A tryptophan, set beside a phenylalanine in a loop, is the landmark of this site on a DUF2789 domain-containing protein from Pseudomonadota. The binder is a nanobody. All structures and binding effects here are predicted by computation, not measured in a laboratory.

Target sequence: MYTDSFDLRALFDQLGLESSAAAIECFCAQNKLPDGLPLHKAAFWSEHQSRFLREEIACDAAWAPVVDELNALLRGSPEDTDACRI

Starting nanobody: EVQLVESGGGVVQPGGSLRLSCAASGFTLRYATLYWYRQAAGIERELIARIYPGAPPEYVDSVKGRFTISRDNSENTMYLQMNSLRAEDTGLYYCAKLSYDRDRGPVLIWGQGTLVTVSS

This is the structural model for those sequences.
């Protein structure tokens, strides 16, 4: 095993997204996922991101805790945050 | 409040170019999914381009290679560069933002549109 970093930063990097803690917070505050909709079906993913989540991430048990964390962040209460208006 | 204001429309000859702007307020454009739509007289609005956070833009076939969507996060503004314009590109051009309504789920928030006329 030569790479073993499985966290939100690594997942956002793989999705092509800014992956600082602040960027992750702002993305998840601004983009929400309805209950009952699978993560990969969210309207804010590109087709490539959606396929990656479905085909690469969903099938990999090493990513499961990170996927659970992301689901919790995206399914929280919608909020506007002024911290994201830089 | 979320607002989108389109500008840059006008009258242009076939083969000409225009650049449309979509100025955004009330949200950070960098983290948003955004769209360009157009509507010709007597036809339903059609999606022509979209841009997701962290992904390259996507275009419908009829504009691919002629139109380029981009964003300037420091100005909180999205652009549509339209080249090699044709008569069939005439219409009202709208930008839209993907948003979330607690009761309805995903919804689009629209600008008021900017008119593009391509006439010979």
């Amino acid at each position: 095993m030569y790479t073993d970093s499985f966290d939100l930063r690594a997942l956002f990097d793989q999705l092509g997204l800014e992956s600082s803690a602040a960027a992750i917070e702002c993305f998840c505050a601004q983009n929400k996922l309805p209950d009952g909709l699978p993560l990969h079906k969210a309207a804010f993913w590109s087709e490539h991101q959606s396929r990656f989540l479905r085909e690469e991430i969903a099938c990999d048990a090493a990513w499961a805790p990170v996927v659970d964390e992301l689901n919790a962040l995206l399914r929280g209460s919608p909020e506007d945050t002024d911290a994201c208006r830089i | 409040e979320v607002q989108l204001v389109e500008s840059g429309g006008g009258v242009v000859q076939p083969g000409g170019s225009l650049r449309l702007s979509c100025a955004a307020s009330g949200f950070t454009l960098r983290y948003a999914t955004l769209y360009w739509y157009r509507q010709a007289a007597g036809i339903e609005r059609e999606l022509i381009a979209r841009i997701y956070p962290g992904a390259p833009p996507e275009y419908v076939d009829s504009v691919k290679g002629r139109f380029t969507i981009s964003r300037d996060n420091s100005e909180n503004t999205m652009y549509l560069q339209m080249n090699s314009l044709r008569a069939e590109d005439t219409g009202l051009y709208y930008c839209a933002k993907l948003s979330y309504d607690r009761d309805r789920g995903p919804v689009l928030i629209w600008g008021q549109g900017t008119l593009v006329t391509v006439s010979s």

Numbering runs sequentially along each chain and follows no antibody scheme. Every substitution is in the binder, and each mutant is compared with the baseline, the best design so far.

At the start, the binder's CDR1 loop meets the target's Glu18, the stretch from Ala23 to Asn31, and the tail around Cys84. CDR2 lies against target Phe27, Phe44, Trp45, Ser46 and Gln49, while CDR3 reaches target Lys32, Pro34, Ala43 and Phe44.

## Mutant 1: Ala32

How does changing alanine 32 to serine affect recognition of the target?

Result: Predicted recognition suffers, and the starting design remains the baseline. Ala32, in CDR1, only grazes target Gln30, yet with serine the binder cannot be placed reliably. The added hydroxyl may lack a partner, but so faint a contact explains little.

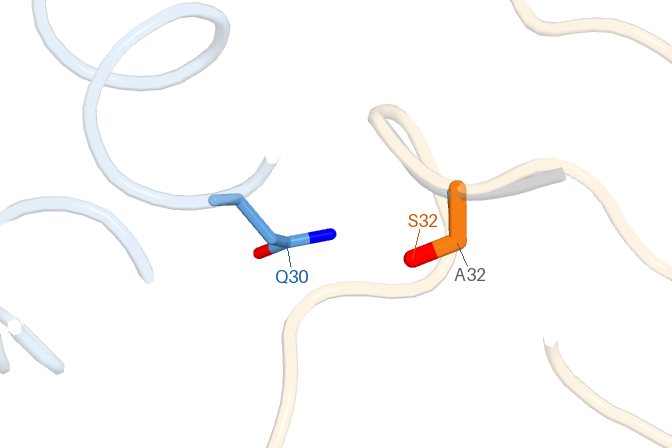
Alanine 32 (gray) to serine (orange), overlaid on the earlier design's pose, with target Gln30 in blue. Dashes in these pictures mark polar contacts in a single prediction; some don't hold up in repeat predictions, and the text doesn't count them.

## Mutant 2: Gly54

Were the binder to carry glycine 54 to asparagine, how would it fare?

Result: Likely worse than the baseline, so glycine stays. This CDR2 residue lightly touches target Leu15, Gly16, Leu17 and Gln49, and the mutant has no convincing bound arrangement. There may be little room here for a side chain.

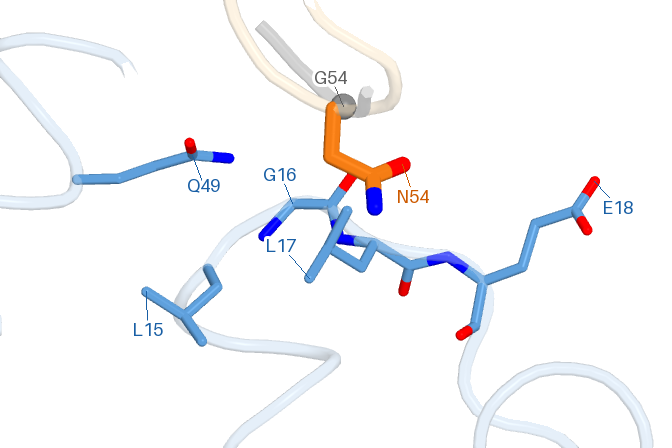
Glycine 54 to asparagine, overlaid on the earlier pose, near target Leu15 to Glu18 and Gln49.

## Mutant 3: Leu98

Is leucine 98 to glutamine an upgrade?

Result: Yes, a predicted upgrade, and it becomes the baseline. In CDR3, leucine rests against target Ala43 and Phe44, whereas glutamine keeps only Ala43. Binder Thr33 now meets Phe44 and hydrogen bonds to its backbone. The flexible, polar glutamine may let this target loop settle closer to CDR1.

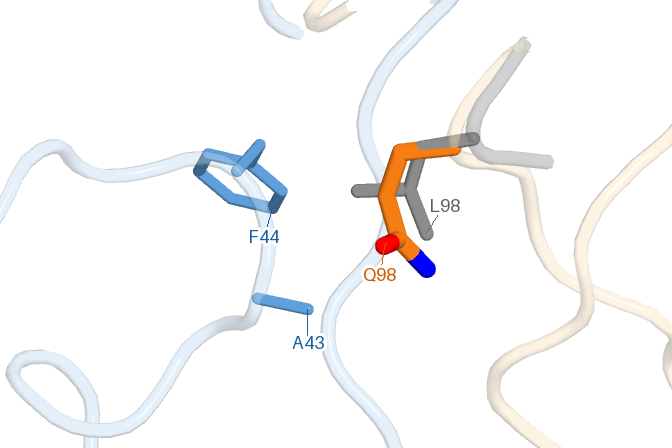
Leucine 98 to glutamine, beside target Ala43 and Phe44.

## Mutant 4: Thr33

Does the threonine 33 to histidine mutant show enhanced affinity over the baseline?

Result: No, predicted affinity is greatly diminished, and threonine stays. In CDR1, Thr33 touches target Phe44 and bonds to its backbone, while histidine yields no dependable complex. Its ring is probably too bulky to stand in for the small hydroxyl-bearing side chain.

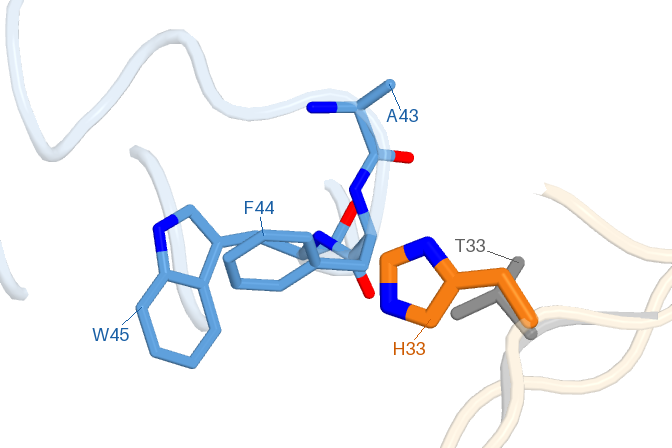
Threonine 33 to histidine, overlaid on the earlier pose, with target Ala43, Phe44 and Trp45.

## Mutant 5: Gly54

What does glycine 54 to asparagine do to recognition now that the baseline carries Gln98?

Result: Predicted recognition suffers badly, and glycine is kept. Once more, glycine's light contact around target Gly16 and Leu17 gives way to an uncertain placement of the binder. The change in CDR3 apparently does nothing to accommodate asparagine in CDR2.

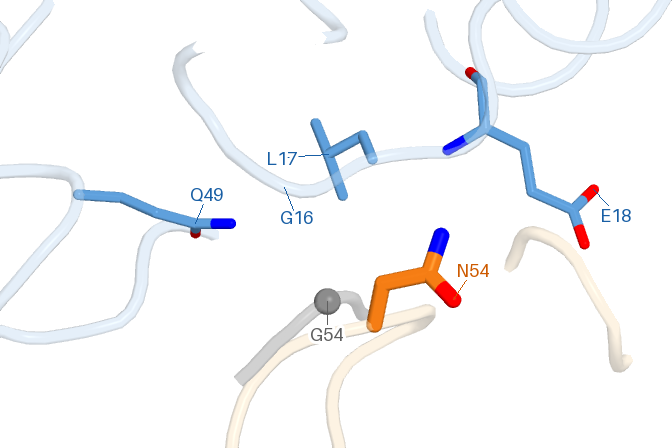
Glycine 54 to asparagine, with target Gly16, Leu17, Glu18 and Gln49.

## Mutant 6: Gly54

How would the binder fare with glycine 54 to histidine instead?

Result: Likely far worse than the baseline, which stands. Histidine also leaves the binder without a reliable fit. Both replacements add bulk and restrict the backbone, which suggests that this spot needs either glycine's small size or its freedom to turn.

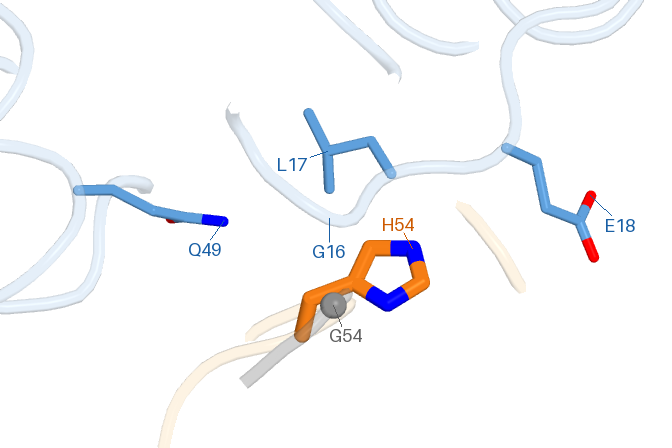
Glycine 54 to histidine, with target Gly16, Leu17, Glu18 and Gln49.

## Mutant 7: Tyr31

Is tyrosine 31 to lysine an upgrade?

Result: No, a large predicted downgrade, so tyrosine stays. In CDR1, Tyr31 lies on the target helix at Ala23, Cys26 and Phe27, hydrogen bonds to target Glu18, and makes a backbone hydrogen bond to target Asn31. No trustworthy complex emerges with lysine. It could in principle pair with glutamate, but presumably cannot cover the hydrophobic helix face as a ring does.

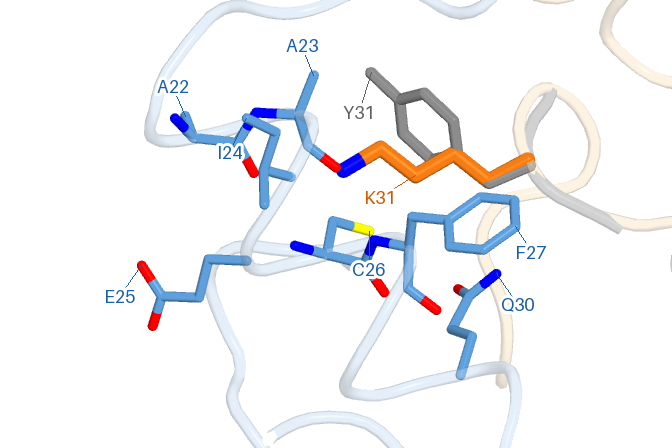
Tyrosine 31 to lysine, overlaid on the earlier pose, against target Ala22 to Phe27 and Gln30.

## Mutant 8: Lys97

Does lysine 97 to leucine enhance affinity over the baseline?

Result: Yes, predicted affinity is enhanced, and Leu97 is carried forward. Lysine, at the base of CDR3, brushes target Gln30. Leucine has no persistent target contact, and binder Thr33 loses its bond and packing with target Phe44. The contacts do not explain the gain; leucine may support the binder's own loops better.

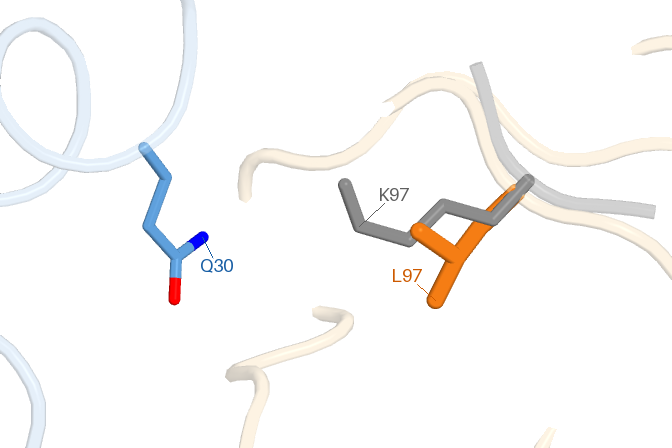
Lysine 97 to leucine, near target Gln30.

## Mutant 9: Thr28

What is the effect of threonine 28 to asparagine on recognition?

Result: Predicted recognition improves greatly, giving a new baseline. Both residues make a backbone hydrogen bond from CDR1 to target Gln30 and bond to the backbone of target Cys84. Asparagine also nestles against Cys84, and the binder's framework residue Asn76 gains contact with target Ile86. The amide's longer reach plausibly seats the target's tail more snugly.

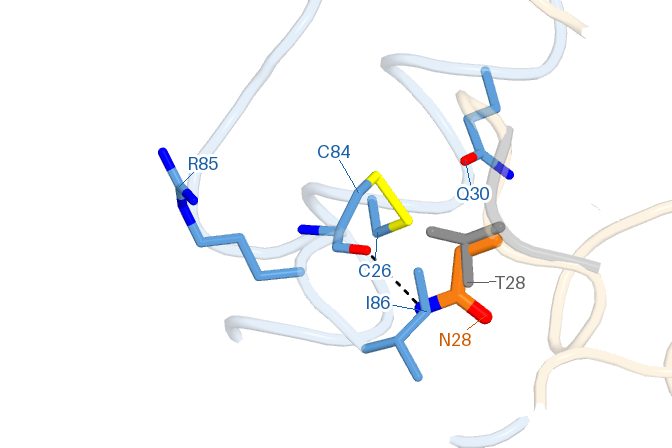
Threonine 28 to asparagine, among target Cys26, Gln30, Cys84, Arg85 and Ile86.

## Mutant 10: Asn28

Were the binder to carry asparagine 28 to leucine, how would it compare?

Result: Likely worse than the baseline, so asparagine stays. Leucine keeps the backbone bond to target Gln30 and touches target Cys84 and Ile86, but its side chain cannot hydrogen bond to Cys84. That loss seems to outweigh both the added packing and a restored bond from binder Thr33 to target Phe44.

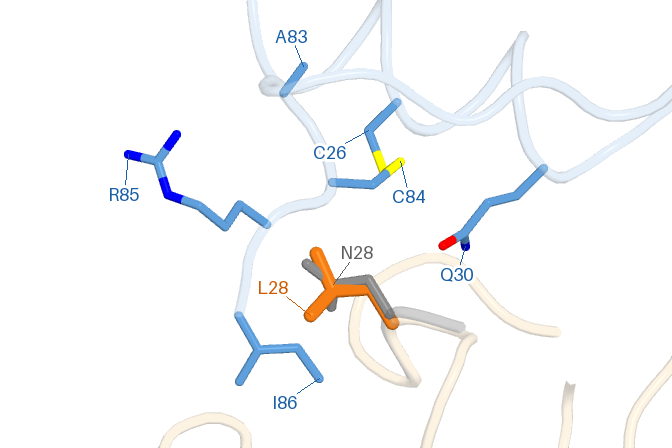
Asparagine 28 to leucine, with target Cys26, Gln30 and Ala83 to Ile86.

## Mutant 11: Tyr31

Is tyrosine 31 to threonine an upgrade?

Result: No, a steep predicted downgrade, and it is dropped. Threonine retains contact with target Cys26, Phe27 and Asn31 and adds a hydrogen bond to Gln30, but loses Glu18 and Ala23. In CDR3, Gln98 parts from target Ala43 and Tyr100 from target Leu33. A short side chain apparently cannot span this patch.

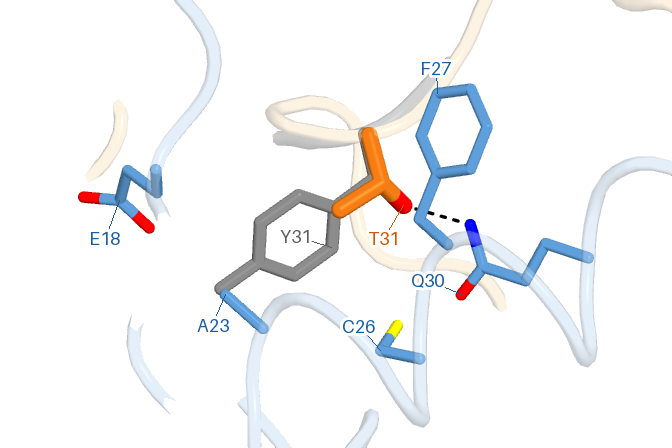
Tyrosine 31 to threonine, with target Glu18, Ala23, Cys26, Phe27 and Gln30.

## Mutant 12: Phe27

Does changing the binder's phenylalanine 27 to leucine enhance affinity?

Result: No, predicted affinity is comparable, and the baseline is unchanged. Either CDR1 side chain leans on target Gln30, so that contact seems not to need a ring. Binder Asn28 gains packing with target Ile86, while Tyr31 and Tyr100 lose theirs with target Glu18 and Leu33, respectively.

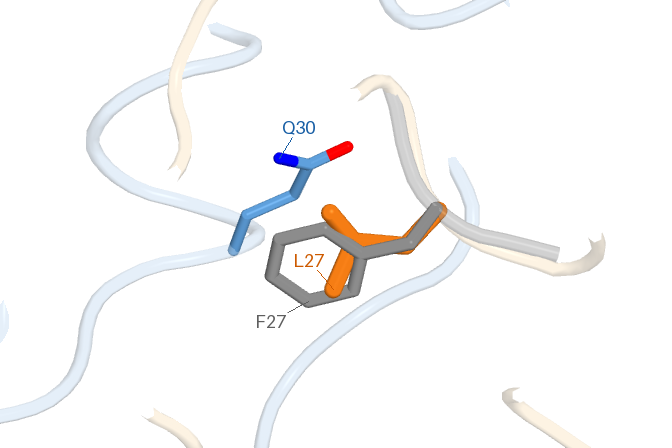
Binder phenylalanine 27 to leucine, beside target Gln30.

## Mutant 13: Tyr52

How does tyrosine 52 to glutamine affect recognition?

Result: Predicted recognition suffers, so tyrosine remains. From CDR2, Tyr52 spreads across target Phe44, Trp45 and Ser46. Glutamine hydrogen bonds to the Trp45 backbone but packs only against Ser46. The new bond probably fails to repay the loss of broad contact with this aromatic loop.

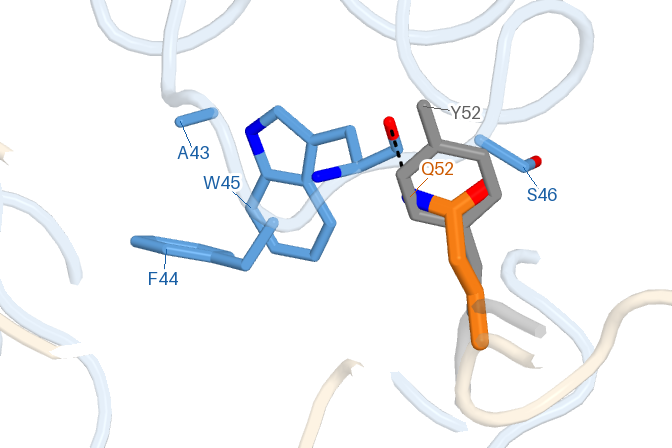
Tyrosine 52 to glutamine, along target Ala43, Phe44, Trp45 and Ser46.

## Mutant 14: Asn28

How would a binder carrying asparagine 28 to proline fare?

Result: Likely far worse than the baseline, which keeps asparagine. Asn28 links target Gln30 and Cys84, whereas the proline mutant finds no well-defined position on the target. Proline has neither a backbone NH nor a polar side chain, so it may forfeit both hydrogen bonds.

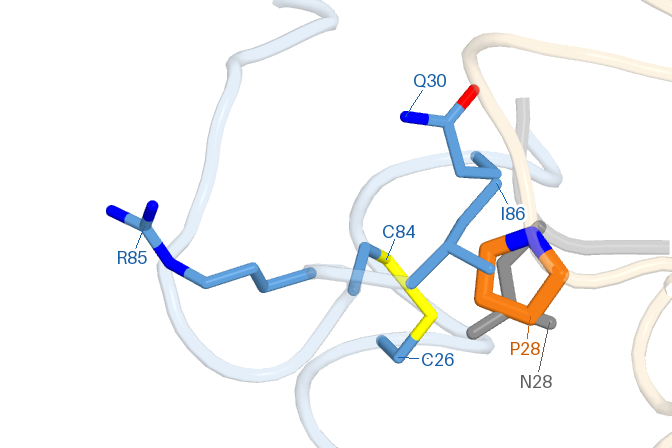
Asparagine 28 to proline, with target Cys26, Gln30 and Cys84 to Ile86.

## Mutant 15: Pro53

Is proline 53 to isoleucine an upgrade?

Result: No, more of a predicted sidegrade, and proline stays. Both CDR2 residues touch target Phe27 and make a backbone bond to target Gln49, and isoleucine also reaches target Leu17. Binder Asn28, Tyr31 and Thr33 gain contacts with target Ile86, Gln30 and Phe44, respectively, but Tyr31 leaves target Phe27 and Tyr52 leaves target Phe44. The gains and losses may cancel.

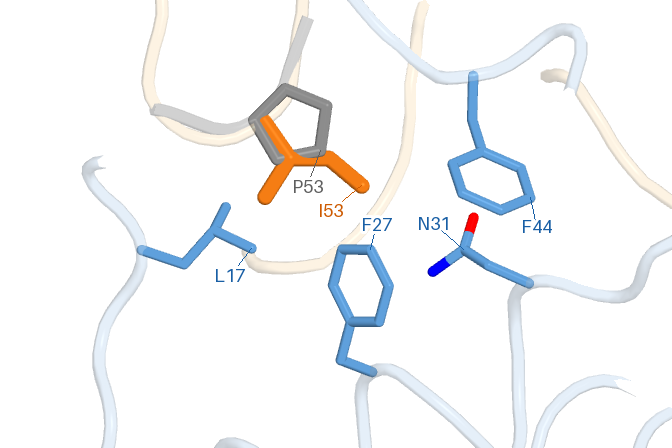
Proline 53 to isoleucine, among target Leu17, Phe27, Asn31 and Phe44.

## Mutant 16: Thr33

Does the threonine 33 to proline mutant show enhanced affinity?

Result: No, predicted affinity is sharply diminished, and the baseline holds. Thr33 now only skims target Ala43 and Phe44. Proline makes no lasting contact, the binder shifts, and its Tyr100 loses target Leu33. With so little direct contact at stake, a distorted binder backbone is a plausible cause.

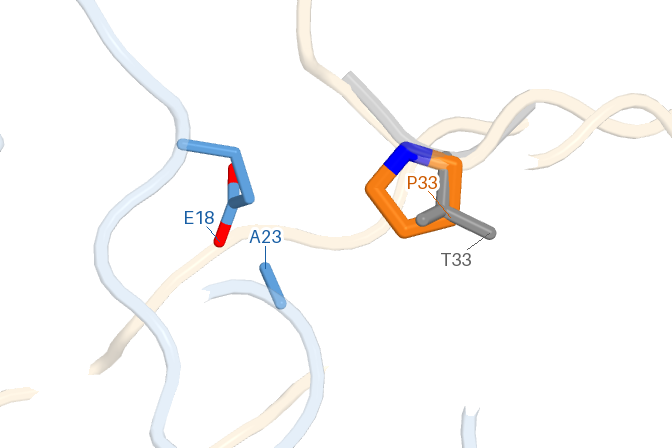
Threonine 33 to proline, with the old binder overlaid on the new pose, near target Glu18 and Ala23.

## Mutant 17: Arg102

What does arginine 102 to glutamate do to recognition?

Result: Predicted recognition looks essentially the same, so arginine is retained. In CDR3, arginine scarcely reaches target Ser77, while glutamate sits against it and forms a hydrogen bond. Tolerance of a charge reversal suggests an exposed edge, where water competes for such bonds.

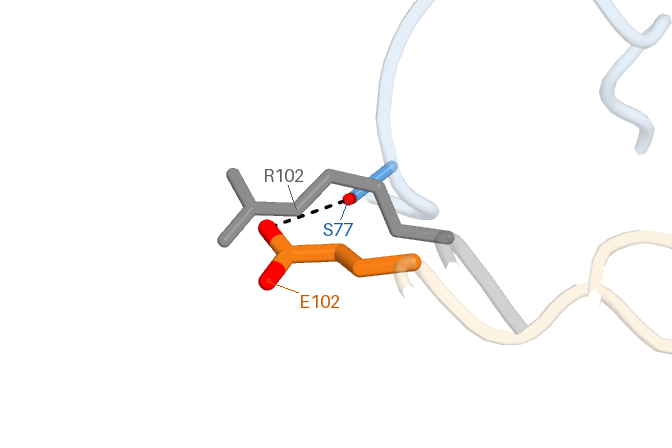
Arginine 102 to glutamate, beside target Ser77.

## Mutant 18: Gln98

Were the binder to carry glutamine 98 to phenylalanine, how would it fare?

Result: Likely far worse than the baseline, so glutamine stays. Both residues contact target Ala43, which leaves the drop unexplained. Since leucine also trails glutamine, this position may prefer a flexible polar side chain to hydrophobic bulk.

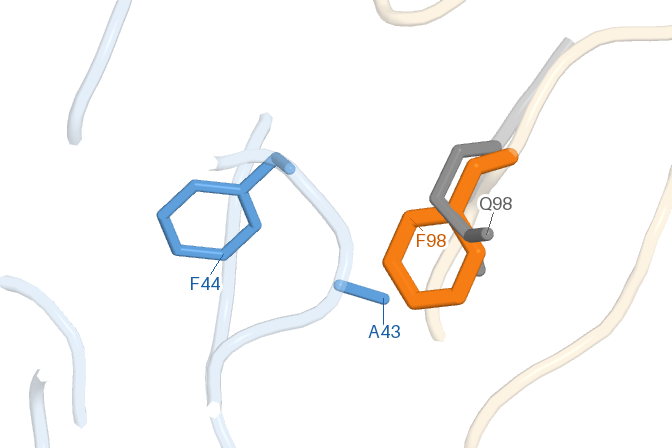
Glutamine 98 to phenylalanine, beside target Ala43 and Phe44.

## Mutant 19: Tyr31

Is tyrosine 31 to phenylalanine an upgrade?

Result: No, a large predicted downgrade, and tyrosine is kept. Removing the hydroxyl costs the hydrogen bond to target Glu18. The binder moves, and close packing on the helix gives way to glancing contact with target Glu18, Phe27, Gln30 and Asn31. Taken with lysine and threonine, this suggests that ring and hydroxyl are needed together.

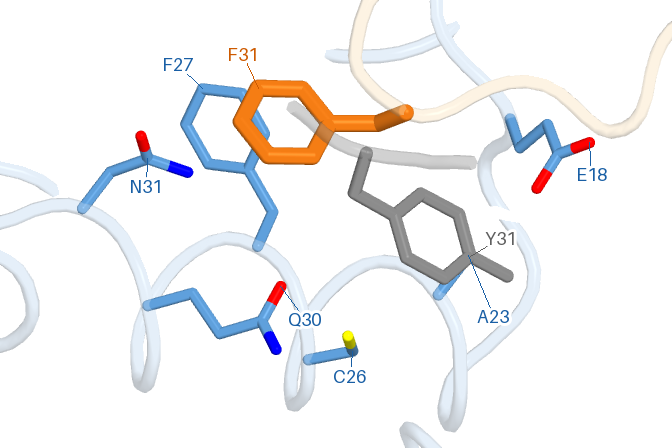
Tyrosine 31 to phenylalanine, with target Glu18, Ala23, Cys26, Phe27, Gln30 and Asn31.

## What the target wants

The best design overall is mutant 9, which combines leucine 98 to glutamine, lysine 97 to leucine and threonine 28 to asparagine. It is predicted to bind far better than the start, and its interface is modelled with confidence.

Final sequence: EVQLVESGGGVVQPGGSLRLSCAASGFNLRYATLYWYRQAAGIERELIARIYPGAPPEYVDSVKGRFTISRDNSENTMYLQMNSLRAEDTGLYYCALQSYDRDRGPVLIWGQGTLVTVSS

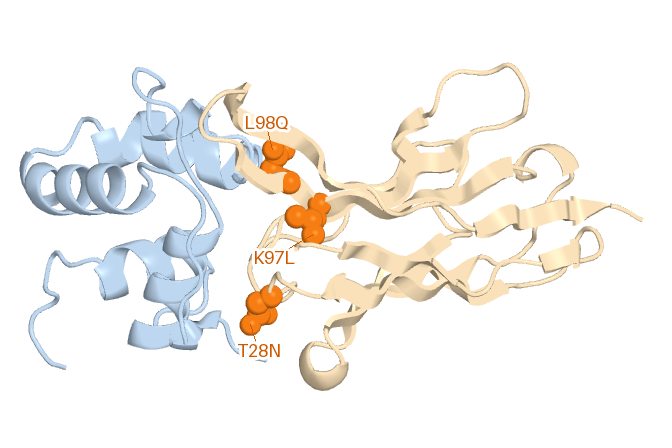
The final complex, with the target pale blue, the binder pale orange and the side chains that differ from the start as orange spheres.

The predictions favor a binder anchored through CDR1. Tyrosine at 31 covers the target helix at Ala23, Cys26 and Phe27 and bonds to Glu18, which also forms a salt bridge with binder Arg30. Asparagine at 28 ties target Gln30 to the tail at Cys84, while binder Asn76 meets target Ile86.

Across the target's Ala43 to Ser46 loop, the predictions favor tyrosine's broad ring at binder position 52 and polar glutamine at 98. Leucine is preferred to lysine at 97, despite making no steady contact. Binder Tyr100 and Pro106 extend the interface around target Pro34, though neither is varied. Leucine at 27, isoleucine at 53 and glutamate at 102 are tolerated without predicted benefit.

The substitutions to avoid, on these predictions, are those that enlarge binder Gly54, put serine at 32 or histidine at 33, introduce proline at 28 or 33, make 28 or 98 hydrophobic, or strip Tyr52 of its ring or Tyr31 of either its ring or its hydroxyl.